The target is a thioredoxin-dependent peroxiredoxin from Gammaproteobacteria.

Target sequence: MRFIFTLMLSLSSLSLFADEWVGALAPNFSLKDQTGKIHQLQDYQGQWLVVYFYPKDKTPGCTTEAKNFRDSLAEFSKLHTKIVGVSIDSVESHKEFSQMHDLNFPILADDEKKMSTNYKTLMSLGPLSFSKRESFVIDPMGNIVKHYPDVNAESHFQQILNDLPALQKL

Starting minibinder sequence: DDEKMEKLLRKLRFLLAQEEELEETFERRASSKDKREVKRLRKVFSPSHDYLEEKIAYVESKLIFMLEKRERKKQ

Modelled complex:
């Protein structure tokens, strides 16, 4: 009885530490960026990719996060890593947002909510929907190696930069 | 919290209606003018439009914050 009880507790502890995303293939996407260019997951094969979801263009937190990624692109490039932002806003909204802040990386228009649904980032309040502020690191083979389920908009770029070297040695 | 969210949704709807009216007024006044006159007219409208955009973004950020808090409680 004690041996079985101890083994059951050990198995429960292991399952509590497993992230459901880590080791899975990233869900596909095919979405336009702010210039109307289509981006697909397969376009990033052979490169590291950060996909960061954010709730809404032009809001303060989302603006801070986008500017931080903009200002850090050279550091991500040194780590062979591309940055892609995603929200449910339209291509036209992304065009305005990127022009307003000189955003120099793609932001994808998930206006049909398909990518946010597949990545389980969609949240709703009556008729309103937003993408949660979550991020995924995808390796050159298309596998998710890190999931950030609750991010701080001001520091998230640095959090990823700190994590990337170790993730890239896996 | 539901009552606060409803007040914010009503405020958002009101601000979006004001923005739509302002944009329609601009388009109507600009429709018969040359590029130089449109640019001058845009400078006249920009402060009011920028103010509305700022207020809309503020209300949206409050709604997002409350919704994110609700989503964390579901975990």
């Amino acid at each position: 009885m004690r041996f079985i009880f101890t083994l059951m507790l050990s198995l429960s502890s292991l399952s509590l530490f497993a992230d459901e995303w880590v080791g899975a293939l990233a869900p596909n996407f095919s979405l336009k960026d702010q210039t109307g260019k289509i981006h697909q997951l397969q376009d990033y094969q052979g490169q590291w990719l950060v996909v960061y979801f954010y709730p809404k263009d032009k809001t303060p937190g989302c603006t801070t996060e986008a500017k931080n990624f903009r200002d850090s692109l050279a550091e991500f490039s040194k780590l062979h890593t591309k940055i892609v932002g995603v929200s449910i806003d339209s291509v036209e909204s992304h065009k305005e947002f990127s022009q307003m802040h000189d955003l120099n990386f793609p932001i994808l228009a998930d206006d049909e909510k398909k990518m946010s649904t597949n990545y389980k980032t969609l949240m709703s309040l009556g008729p309103l929907s937003f993408s949660k502020r979550e991020s995924f690191v995808i390796d050159p083979m298309g596998n998710i190696v890190k999931h950030y389920p609750d991010v701080n908009a001001e520091s998230h770029f640095q959090q990823i930069l700190n994590d990337l070297p170790a993730l890239q040695k896996l | 919290d539901d009552e606060k969210m409803e007040k914010l949704l009503r405020k958002l709807r009101f601000l979006l209606a004001q923005e739509e009216e302002l944009e329609e007024t601009f388009e109507r006044r600009a429709s018969s003018k040359d590029k130089r006159e449109v640019k001058r007219l845009r400078k006249v409208f920009s402060p009011s439009h920028d103010y509305l955009e700022e207020k809309i973004a503020y209300v949206e950020s409050k709604l997002i914050f409350m919704l994110e808090k609700r989503e964390r409680k579901k975990q």

All structures and binding effects described here are computed predictions, not laboratory measurements.

Binder Glu60 forms a salt bridge with target Lys56, while binder Leu63 grazes target Leu125 and Leu128. Does the E60H, L63W variant bind more tightly than the starting design?

Prediction: No, binding is far weaker. The binder has no reliable placement, perhaps because a charge pair is lost or tryptophan is too bulky. The starting design remains the running best.

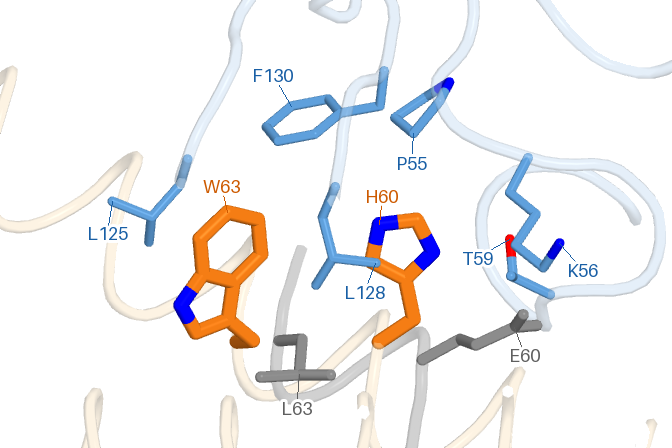
E60H and L63W near target Lys56, Leu125 and Leu128, with old side chains gray, new ones orange and target residues blue. These views use one predicted model apiece and draw its polar contacts as dashes; some don't hold up in repeat predictions, and the text doesn't count them.

Binder Glu19 has no lasting target contact, and binder Ser61 brushes target Thr59 and Pro60. Claim: E19R with S61G makes a better binder. Agree or disagree?

Prediction: Agree, it binds far better and becomes the running best. Binder Arg19 finds no steady partner and Gly61 only grazes target Lys56, but the binder shifts. Its Leu9 and Leu12 gain target Pro127, and its Glu60 gains target Leu128, while its Met5, Leu9 and Leu67 lose target Leu125, Leu128 and Met123, respectively. This repositioning may explain the gain, though neither change can be credited alone.

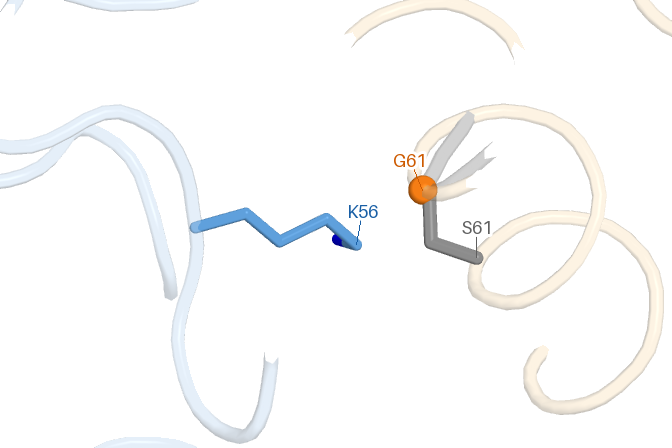
S61G near target Lys56, with the old binder overlaid on the new pose.

Binder Leu16 rests on target Pro127, and binder Ile64 on target Pro55, Lys56 and Phe130. True or false: L16M with I64N weakens binding?

Prediction: True, it becomes far weaker. No dependable pose emerges, possibly because polar asparagine suits the nonpolar proline and phenylalanine rings poorly.

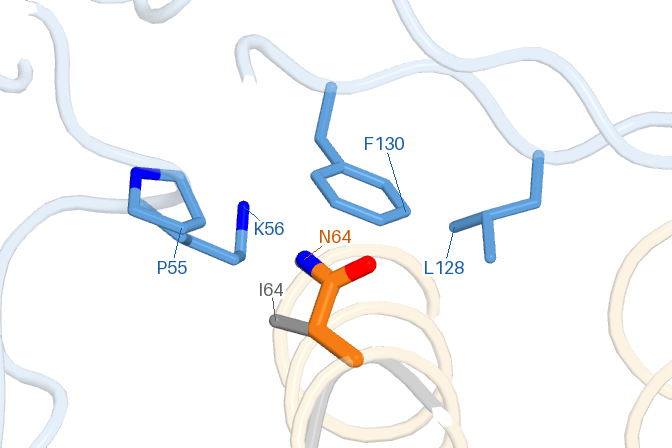
I64N overlaid on the earlier pose, near target Pro55, Lys56 and Phe130.

Binder Glu60 pairs with target Lys56 and touches target Leu128, while binder Glu68 pairs with target Arg133. What is the binding consequence of E60Y with E68R?

Prediction: Decline. Binder Tyr60 keeps the packing and hydrogen-bonds to the target's Ser129 backbone, but loses the salt bridge. Binder Arg68 bridges to target Asp150 and bonds to the target's Val151 backbone. However, it sits near target Arg133, and binder Arg19 now approaches target Lys56. Lost charge pairs and repulsion probably outweigh the new bonds.

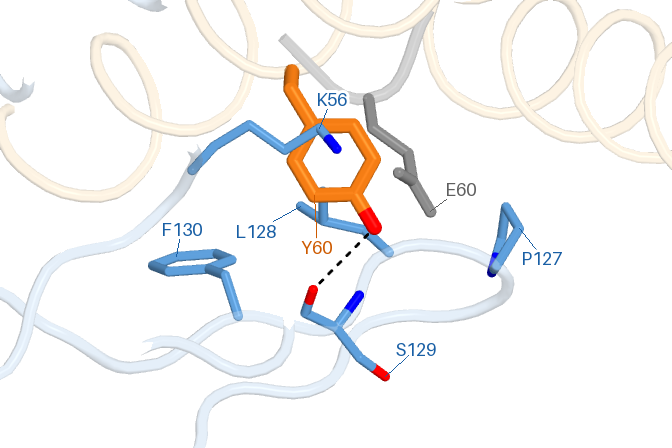
E60Y with target Lys56, Leu128 and Ser129.

Binder Leu12 lies against target Pro127 and Leu128, and binder Ile64 against target Pro55, Lys56 and Phe130. Does the L12V, I64S variant bind more tightly than the running best?

Prediction: No, binding is much weaker, and the pose is uncertain. Both side chains shrink, which may leave the hydrophobic interface underfilled.

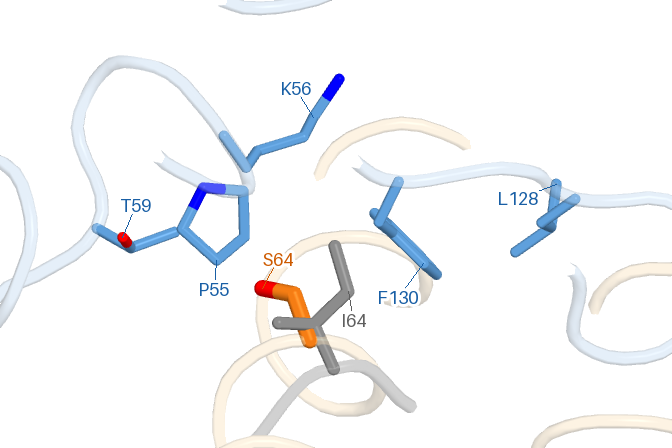
I64S with target Pro55, Lys56 and Phe130.

Binder Leu9 contacts target Leu125 and Pro127, while binder Ala57 just reaches target Lys56. Claim: the L9Y, A57Y variant beats the running best. Agree or disagree?

Prediction: Disagree; it binds worse. Binder Tyr9 adds target Leu128, and binder Tyr57 meets target Lys56 and Lys58 and hydrogen-bonds to the target's Asp57 backbone. These added contacts do not explain the decline.

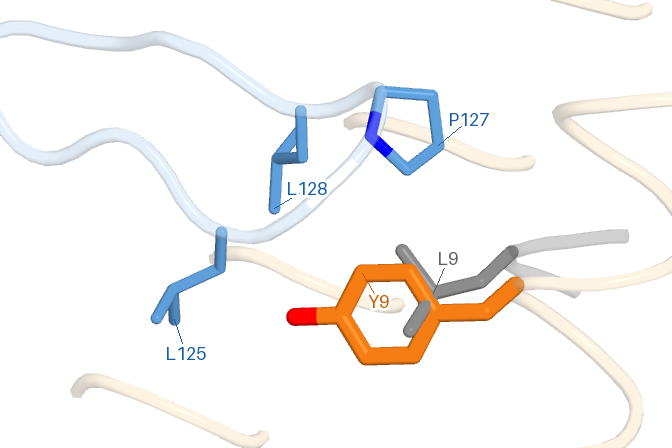
L9Y with target Leu125, Pro127 and Leu128.

Binder Glu60 and Ile64 both touch target Lys56, the former through a salt bridge. True or false: E60D with I64K makes a weaker binder?

Prediction: True, by a wide margin. No convincing pose is found. Lysine would bring positive charge to a largely nonpolar patch beside target Lys56, and the shorter aspartate may struggle to keep the bridge.

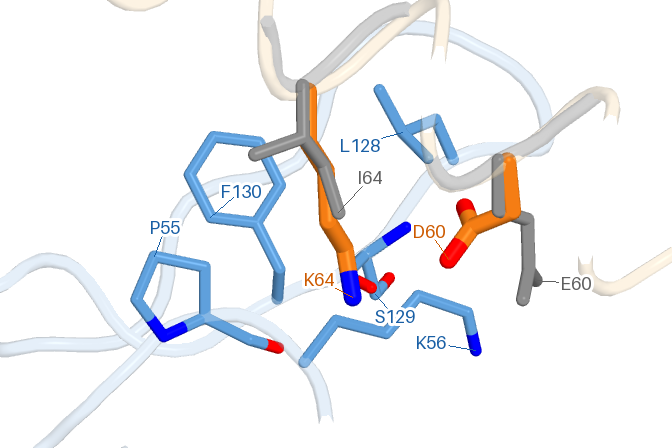
I64K and E60D overlaid on the earlier pose, near target Pro55, Lys56 and Phe130.

Binder Leu9 sits on target Leu125 and Pro127, and the binder's terminal Gln75 hydrogen-bonds to target Asp150. Which word describes the binding consequence of L9V with Q75M?

Prediction: Decline. Binder Val9 loses target Pro127, and binder Met75 trades the hydrogen bond for packing against target Pro149. These losses seem to dominate, although binder Leu67 regains target Met123.

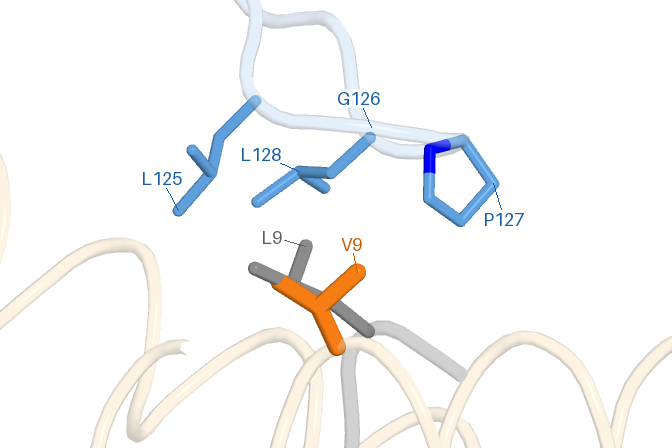
L9V with target Leu125 and Pro127.

Leu67, on the binder's second helix, leans on target Leu125 and Phe130. Does the L67I variant bind more tightly than the running best?

Prediction: Yes, it binds more tightly, and L67I is carried forward. Isoleucine has the same partners, so the contacts offer no explanation; its branching may simply fit these strand residues better.

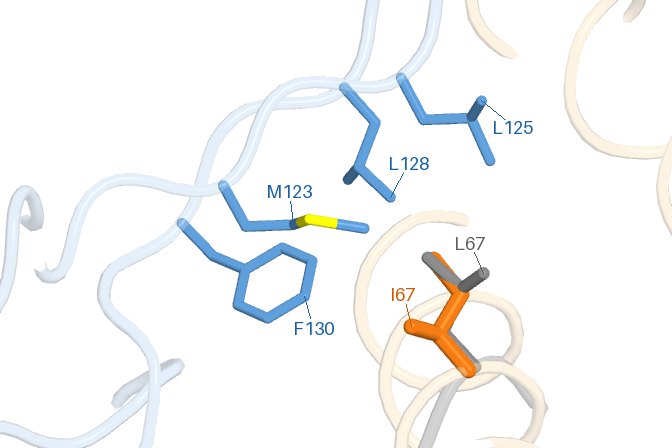
L67I with target Leu125 and Phe130.

Binder Ala57 skims target Lys56, and binder Leu63 presses against target Leu128. Claim: A57Q with L63F improves on the running best. Agree or disagree?

Prediction: Disagree; it binds far worse. Binder Gln57 meets target Lys56, and binder Phe63 spans target Leu125 and Leu128, but binder Leu9 loses target Leu125. The larger ring may crowd the existing packing.

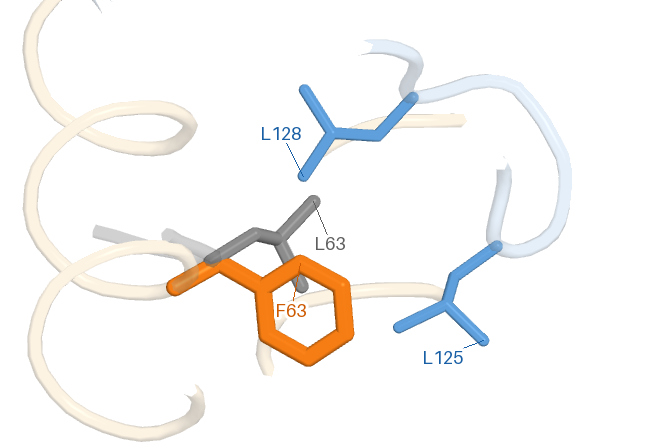
L63F with target Leu125 and Leu128.

Binder Leu63 contacts target Leu128, while binder Gln75 now only brushes target Asp150. True or false: L63N with Q75M weakens binding?

Prediction: True, it becomes much weaker. The binder cannot be placed reliably. A polar amide facing the target's leucine is a plausible cause, though Q75M may contribute.

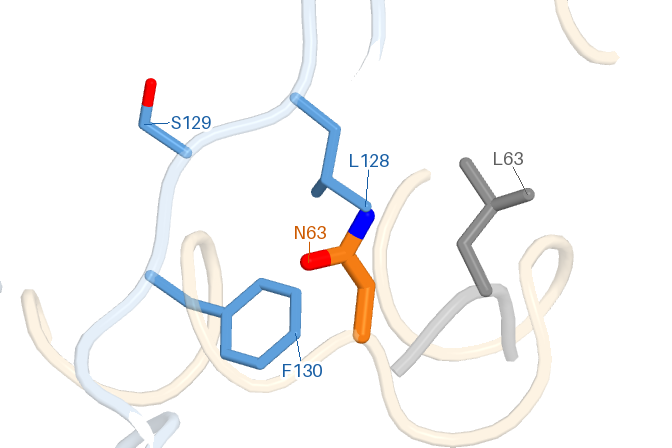
L63N overlaid on the earlier pose, near target Leu128 and Phe130.

Binder Glu60 engages target Lys56 and Leu128, and binder Ile64 covers target Pro55, Lys56 and Phe130. What follows for binding from E60G with I64Y?

Prediction: Decline, and a large one. The pose is unresolved. Glycine cannot form the salt bridge, and tyrosine may be too large for the isoleucine's place.

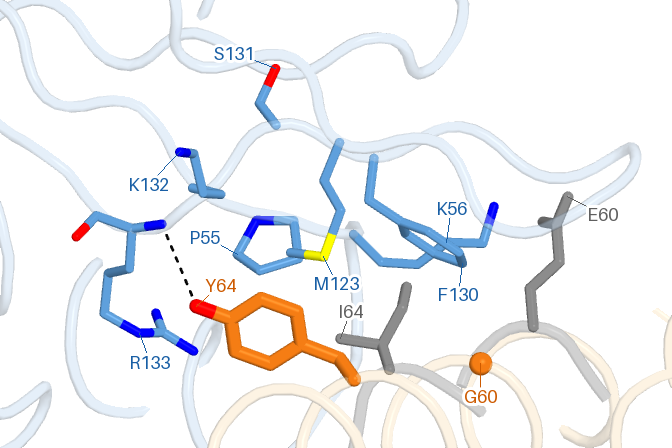
I64Y and E60G with target Pro55, Lys56 and Phe130.

Binder Glu68 forms a salt bridge with Arg133 in a target loop. Does the E68Q variant bind more tightly than the running best?

Prediction: No, binding is weaker. Binder Gln68 only grazes target Pro55 and Arg133. Because glutamine is similar in size but neutral, this lone change suggests that the negative charge matters.

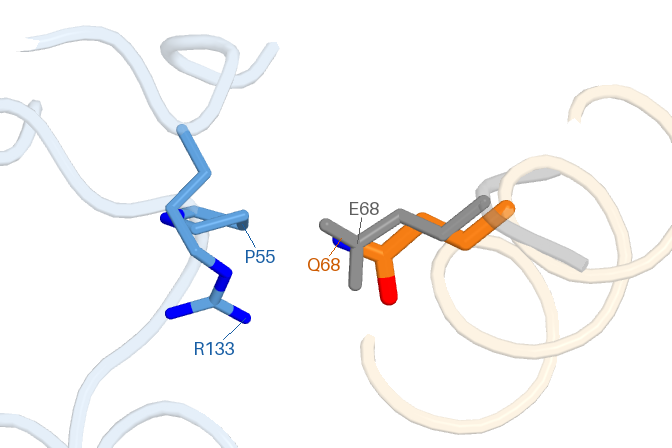
E68Q with target Pro55 and Arg133.

Binder Arg13 lies on target Pro127, and binder Glu68 pairs with target Arg133. Claim: the R13L, E68D variant is a better binder. Agree or disagree?

Prediction: Disagree; it binds far worse. Binder Leu13 keeps the proline contact, but binder Asp68 has no steady partner. Charge probably needs glutamate's reach here, although R13L may share the blame.

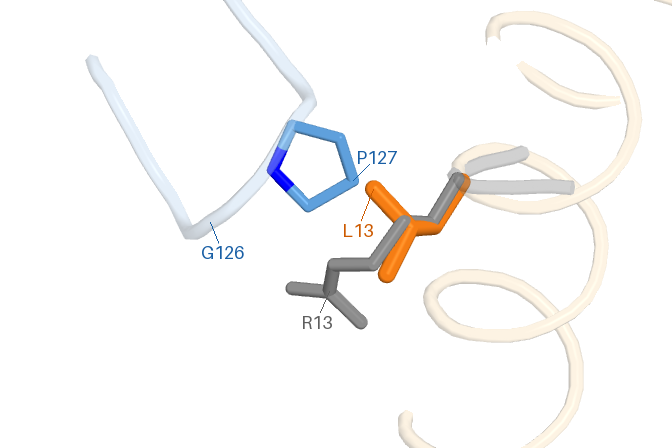
R13L with target Gly126 and Pro127.

R13H with E68I replaces the same binder partners of target Pro127 and Arg133. True or false: this variant binds more weakly than the running best?

Prediction: True, far more weakly. Binder His13 scarcely reaches target Pro127, and binder Ile68 merely brushes target Pro55. Looser packing and the missing salt bridge are likely causes.

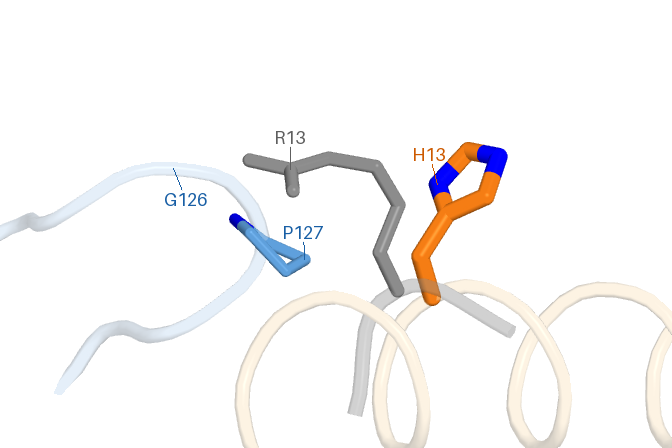
R13H with target Gly126 and Pro127.

Binder Leu16 and Ala57 make glancing contact with target Pro127 and Lys56, respectively. Which word describes the binding consequence of L16K with A57D?

Prediction: Improvement. Both changes are carried forward. Binder Lys16 hydrogen-bonds to the target's Pro127 backbone, and binder Asp57 packs against target Lys56 and forms a salt bridge with it. Either or both of these polar interactions may supply the gain.

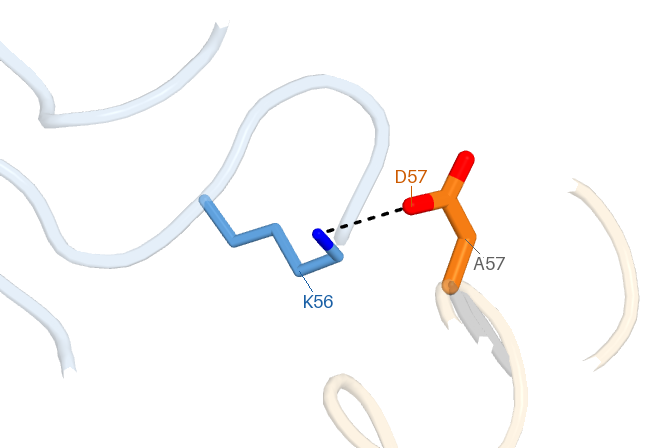
A57D with target Lys56.

Binder Leu9 rests on target Leu125 and Pro127, while binder Glu60 pairs with target Lys56 and touches target Leu128. Does the L9R, E60K variant bind more tightly than the running best?

Prediction: No, binding is far weaker, with no trustworthy pose. Arginine would put charge on a nonpolar surface, and lysine would likely repel target Lys56.

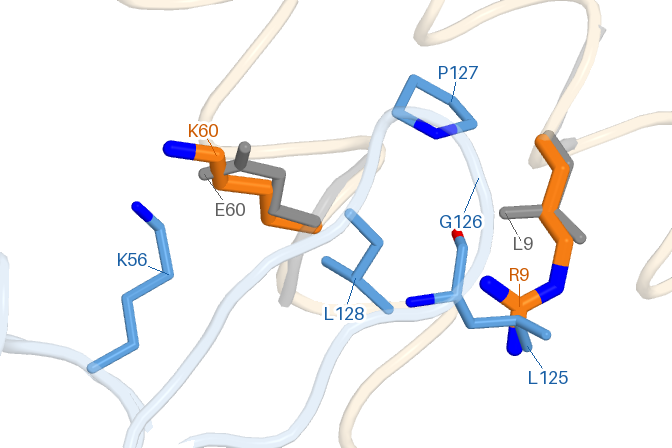
E60K and L9R overlaid on the earlier pose, near target Lys56, Leu125 and Pro127.

The overall best design carries L16K, E19R, A57D, S61G and L67I. Its interface is confidently modelled, and it is predicted to bind far better than the start.

Final sequence: DDEKMEKLLRKLRFLKAQREELEETFERRASSKDKREVKRLRKVFSPSHDYLEEKIDYVEGKLIFMIEKRERKKQ

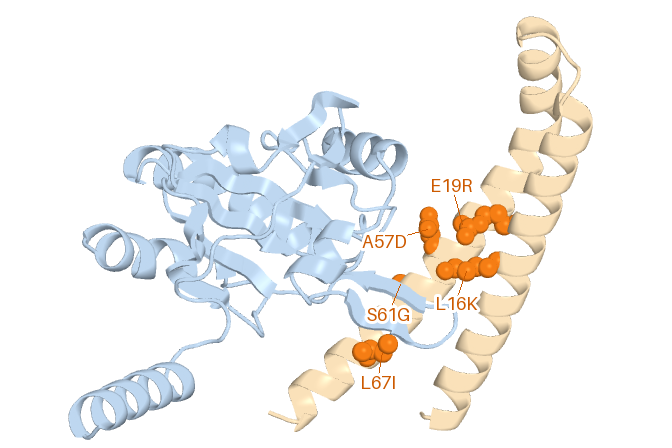
The final complex, with the target pale blue, the binder pale orange and side chains that differ from the start as orange spheres.

The predictions favor a closely fitted aliphatic core. Binder Leu9, Leu12 and Leu63 cover the target's Leu125, Pro127 and Leu128 patch, with binder Arg13 also lying on the proline. Binder Ile64 and Ile67 meet target Phe130, and the former also covers target Pro55 and Lys56.

Around that core, they favor matched polar partners: binder Asp57 and Glu60 for target Lys56, binder Glu68 for target Arg133, and hydrogen bonds from binder Lys16 and Gln75 to the target's Pro127 backbone and Asp150. Binder Arg19 and Gly61 are favored as a pair, apparently through the pose they allow.

The predictions argue against polar, smaller or aromatic replacements in the core, and against removing, shortening or reversing the acids at binder positions 60 and 68. Most of these warnings come from paired changes, so the clearest evidence for individual positions is for binder Ile67 and Glu68.